User: The target is a bacterial nuclear transport factor 2 family protein.

Target sequence: MTEGKEETIKRYFSAWIHKGSDALNDLFEGDIFYSECYGPEYHGLSQVKRWFSEWNERGTVIQWDIKRMIHENEDYVVEWFFKCLYDGNLEAFDGVSWITFGLHGKIIEVKEFQSKSEHHHPYDVHTID

Starting minibinder: SERRREVALILRRALRRNFAAYERGQVDNTPSEILAAAQEYAANTEQPVLGEIVGELRRRVESGEALSFEEIDAALAPAIQ

Reply: All structures and binding changes here are computed predictions, not measurements.

User: Would skipping the binder replacement Ala37→Leu mean missing a better design?

Reply: No, predicted binding declines sharply. Ala37, in the binder's second helix, rests against target Ile62 and Leu85. With leucine, the binder cannot be placed reliably on the target, which suggests too little room for a larger side chain.

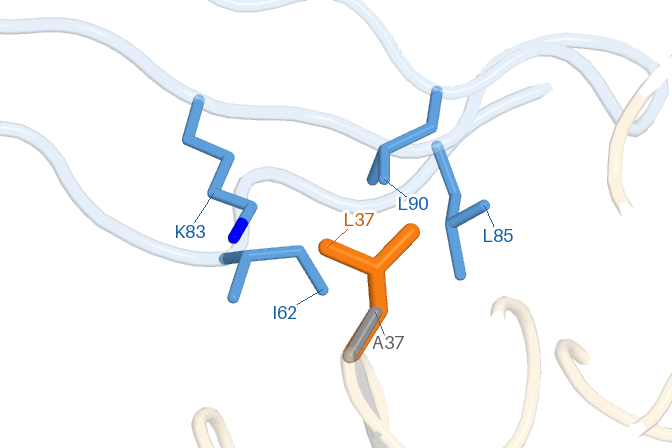
Ala37→Leu overlaid on the earlier pose, with the old side chain gray, the new one orange, and target Ile62, Lys83, Leu85 and Leu90 blue. Each close-up shows one of several predicted models, with close polar atoms joined by dashes; the description keeps to bonds found in a majority of the models.

User: Does Asn44→Pro tend to improve or spoil binding?

Reply: It is predicted to spoil it badly. Binder Asn44 hydrogen-bonds to the backbone of target Ile62, whereas the variant has no dependable bound arrangement. Proline cannot donate a hydrogen bond and may also distort the second helix.

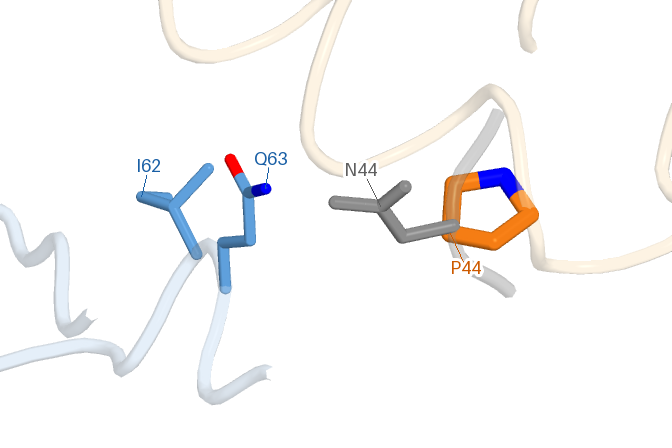
Asn44→Pro overlaid on the earlier pose, beside target Ile62 and Gln63.

User: Would the binder bind better or worse after Ala14→Leu?

Reply: Better, by prediction, so this becomes the current lead. Ala14, in the first helix, only grazes target Thr60, while leucine packs against both Thr60 and Leu85. That added nonpolar contact apparently outweighs the losses: binder Arg17 lets go of target Arg58 and Asp87, and binder Ala37 of target Leu85.

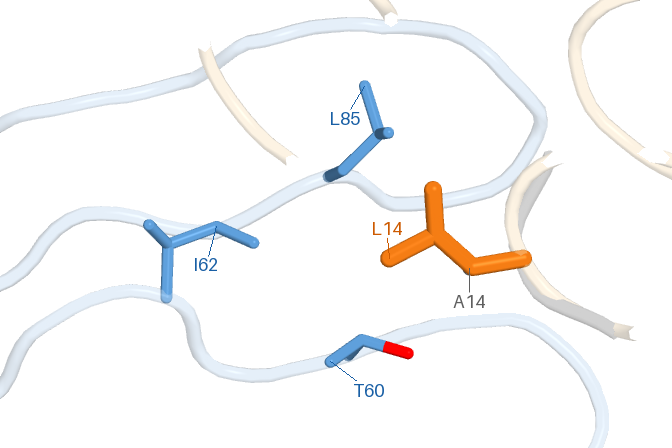
Ala14→Leu with target Thr60, Ile62 and Leu85.

User: Is binding preserved if the current lead takes Thr45→Gln?

Reply: No, it is predicted to be greatly reduced. Thr45, in the second helix, lies against target His18. Glutamine hydrogen-bonds to that histidine instead, but binder Tyr41 loses its packing on target Ile17. The longer side chain may unsettle its neighbor's fit.

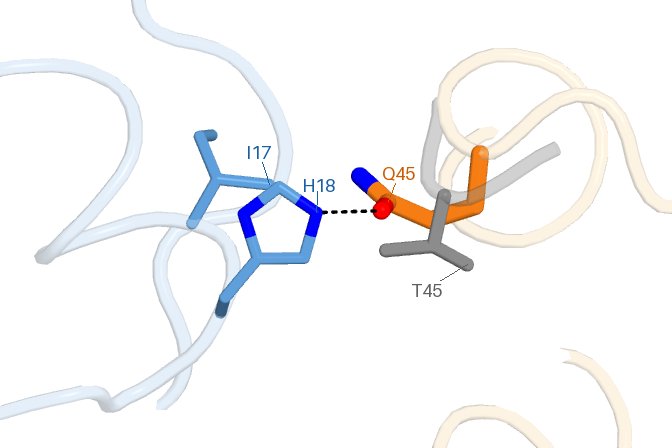
Thr45→Gln with target Ile17 and His18.

User: Estimate whether Asn18→Ser improves, impairs or maintains binding.

Reply: It is expected to improve it greatly, and Ser18 joins Leu14 in the current lead. Asn18, in the first helix, touches target Leu85 and hydrogen-bonds to the Gly88 backbone, while serine hardly reaches either. However, binder Arg17 regains its packing on target Arg58 and its salt bridge to Asp87, and binder Val27 meets target Asn89. The smaller residue may let these neighbors settle, although binder Leu14 and Thr45 ease away from target Thr60 and His18, respectively.

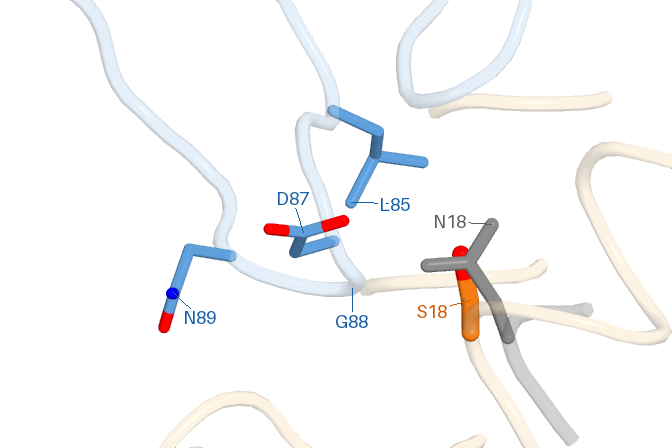
Asn18→Ser with target Leu85, Asp87, Gly88 and Asn89.

User: If the Arg3→Glu design were built, would it beat the current lead?

Reply: Probably not; they are predicted to be even, so Arg3 stays. This first-helix arginine packs against and hydrogen-bonds to target His18. Glutamate makes no lasting contact, and binder Glu40 also leaves target Ile62, so these interactions seem dispensable.

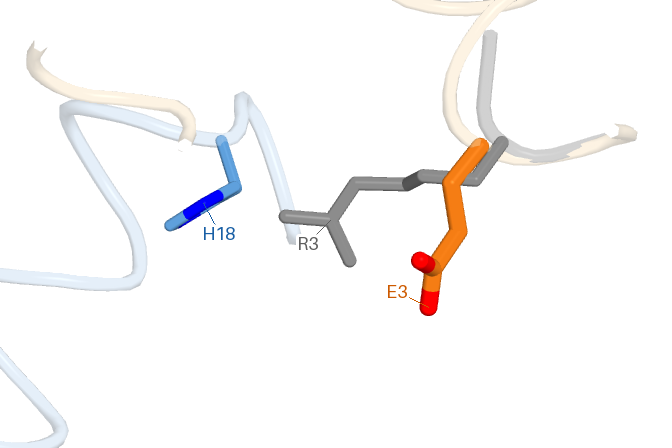
Arg3→Glu with target His18.

User: Would leaving out Asn29→Arg mean missing a better binder?

Reply: No, modelled binding falls steeply. From the binder's loop, Asn29 hydrogen-bonds to the backbones of target Gly88 and Leu90 and leans on Leu90. Arginine keeps the Leu90 contacts but loses the Gly88 bond, while binder Ala37 and Glu40 come off target Ile62. A short amide probably matches this stretch of backbone better.

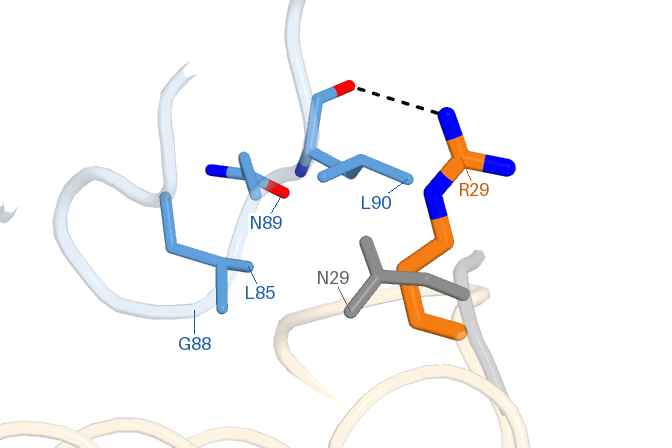
Asn29→Arg with target Leu85, Gly88, Asn89 and Leu90.

User: Is Tyr41→Asn likely to help or harm binding?

Reply: It is predicted to harm it severely. Tyr41, in the second helix, spreads across target Ile17, Thr60 and Ile62 and hydrogen-bonds to the Ile17 backbone. Asparagine offers only a bond to the backbone of target Val61, which presumably cannot replace the ring's broad packing.

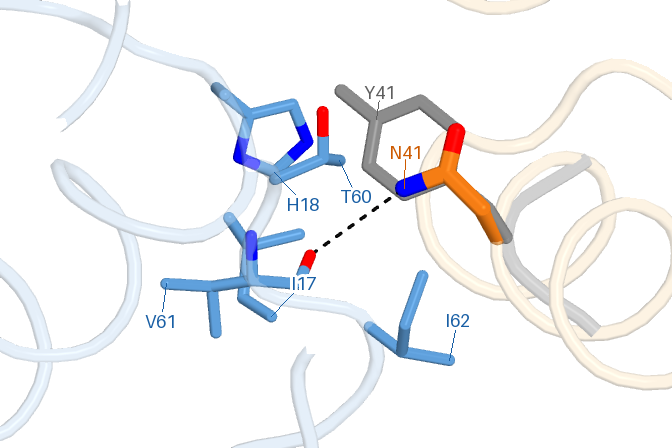
Tyr41→Asn with target Ile17, Thr60, Val61 and Ile62.

User: Would binding be better or worse after Glu40→Ala?

Reply: Neither; the prediction is similar, and the current lead stands. Glu40, in the second helix, packs against target Ile62 and forms a salt bridge with Lys83. Alanine merely brushes Ile62. The bridge may add little, as is common where water competes for the charges.

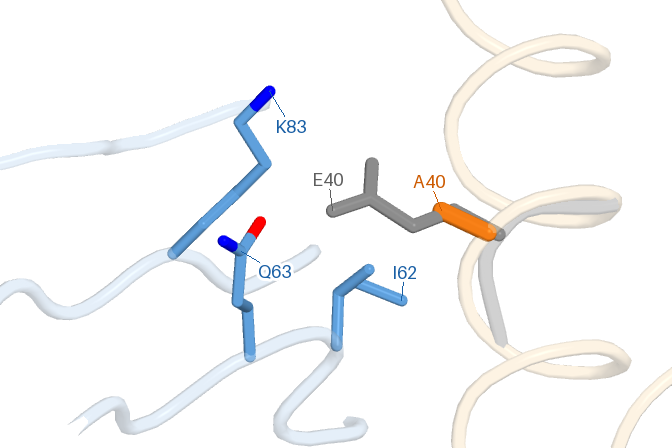
Glu40→Ala with target Ile62, Gln63 and Lys83.

User: Does the Arg12→Gln design preserve binding?

Reply: Yes, predicted binding is essentially preserved, though the replacement is not carried forward. Neither side chain at this first-helix position steadily engages the target, which probably explains the indifference.

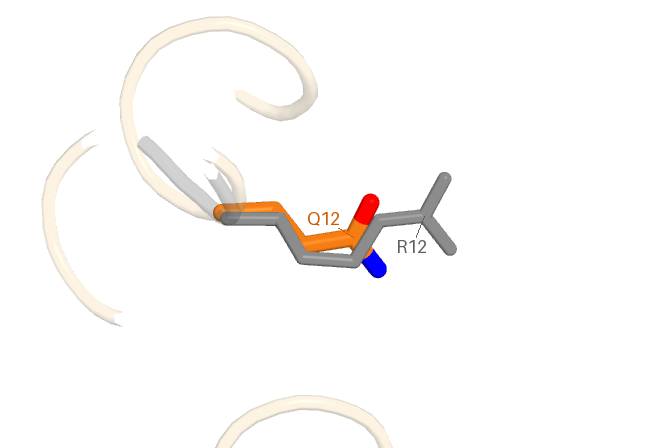
Arg12→Gln, with no target residue near enough to draw.

User: What is your estimate for Asn29→Tyr: improved, impaired or maintained?

Reply: Binding is expected to be heavily impaired. Tyrosine still lies against target Leu90 but gives up asparagine's backbone bonds to Gly88 and Leu90. Binder Arg17, Val27 and Ala37 also lose interactions with target Asp87, Gly88 and Ile62, respectively. As with arginine, bulk seems a poor substitute for well-placed hydrogen bonds.

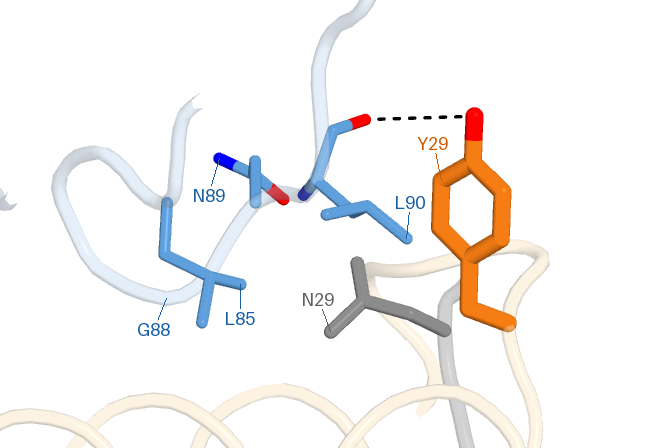
Asn29→Tyr with target Leu85, Gly88, Asn89 and Leu90.

User: Would a design with Arg3→Ile outdo the current lead?

Reply: Probably not; computed binding is about level, so arginine remains. Isoleucine loses the hydrogen bond and packing with target His18, again suggesting that this contact contributes little.

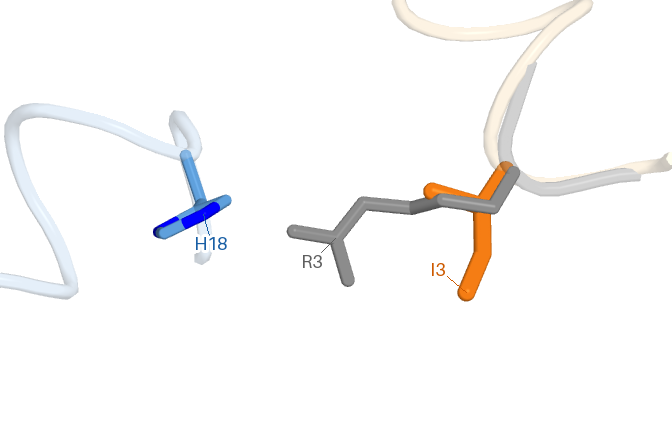
Arg3→Ile with target His18.

User: If I pass over Ile10→Phe, do I miss a better binder?

Reply: No, predicted binding declines. Both side chains sit against target Lys19 from the first helix, so the contacts do not explain the drop. Binder Leu14 regains target Thr60, but that also happens in designs that come out level or far worse.

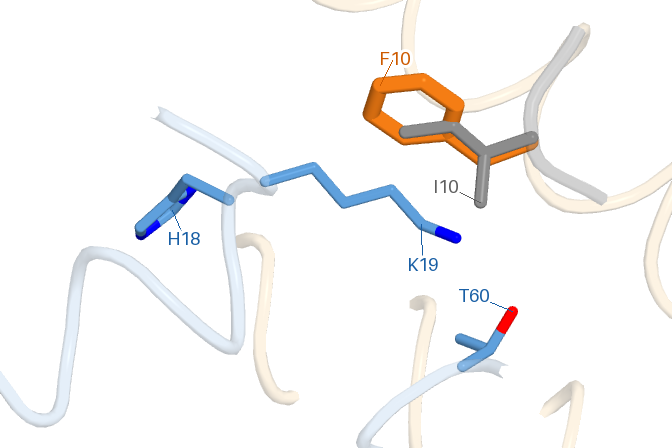
Ile10→Phe with target His18, Lys19 and Thr60.

User: With binder Ser18 now present, does Thr45→Gln improve or spoil binding?

Reply: It is again predicted to spoil it badly. Threonine now only skims target Ile17 and His18. Glutamine once more bonds to His18 while binder Tyr41 loses its packing on target Ile17. The repeat suggests that the cost lies in disturbing Tyr41 more than in losing threonine's own contact.

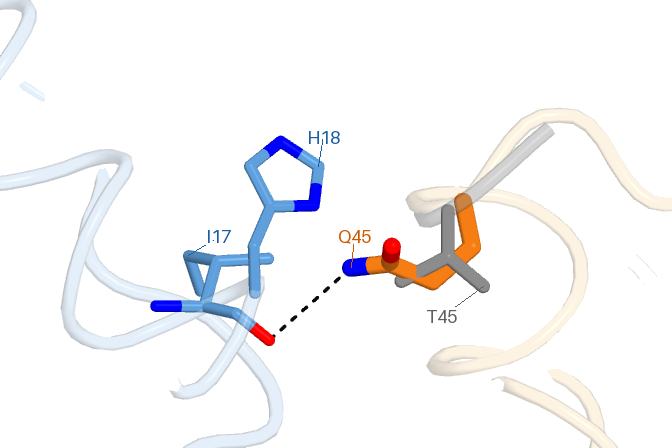
Thr45→Gln beside target Ile17 and His18.

User: Is binding retained with Glu40→Asn?

Reply: Yes, it is modelled as about the same, leaving the current lead in place. Asparagine keeps the packing on target Ile62 and trades the Lys83 salt bridge for a hydrogen bond to target Gln63. Binder Ala37 slips off target Leu85 at no evident cost.

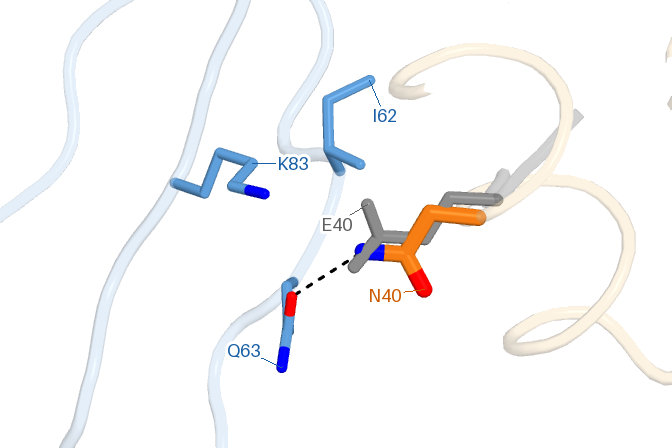
Glu40→Asn with target Ile62, Gln63 and Lys83.

User: Do you expect Glu40→Asp to improve, impair or maintain binding?

Reply: I expect it to maintain it, so Glu40 stays. The shorter aspartate keeps the salt bridge with target Lys83 but not the packing on Ile62. Taken with alanine and asparagine, this suggests that neither contact is essential.

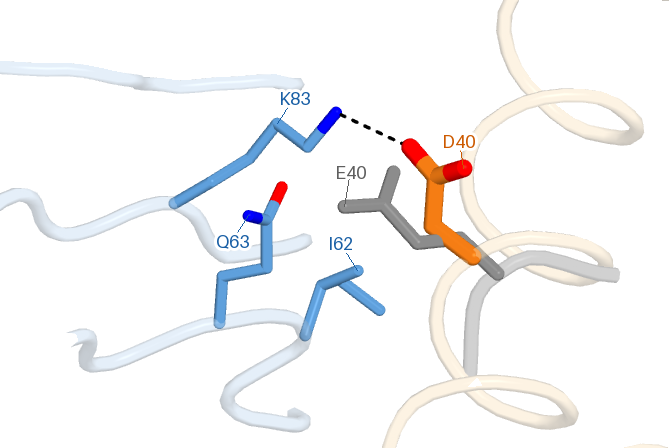
Glu40→Asp with target Ile62, Gln63 and Lys83.

User: Which design comes out best overall?

Reply: The one with Ala14→Leu + Asn18→Ser, which is predicted to bind far better than the start, with a confidently modelled interface.

Its sequence: SERRREVALILRRLLRRSFAAYERGQVDNTPSEILAAAQEYAANTEQPVLGEIVGELRRRVESGEALSFEEIDAALAPAIQ

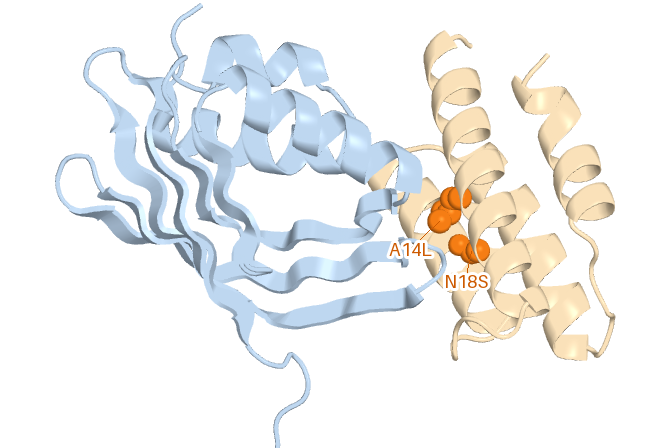
The whole final complex, with the target pale blue, the binder pale orange, and the Ala14→Leu + Asn18→Ser side chains as orange spheres.

User: What does this target want from a binder?

Reply: The predictions favor fitted nonpolar packing on the target's strands: leucine at binder position 14 against target Leu85, a small alanine at 37 against Ile62 and Leu85, and tyrosine at 41 across Thr60, Ile62 and the nearby helical Ile17.

They also favor hydrogen bonds to the target's backbone, from binder Asn29 to Gly88 and Leu90, and probably from binder Asn44 to Ile62, though proline is the only comparison there. A small serine at binder position 18 is preferred to asparagine, perhaps because it lets binder Arg17 pair with target Asp87.

Binder positions 3, 12 and 40 tolerate the replacements tried, without gain. The predictions argue against bulky side chains at 29 and 37, phenylalanine at 10, a small polar residue at 41, proline at 44 and glutamine at 45, even where a new hydrogen bond appears.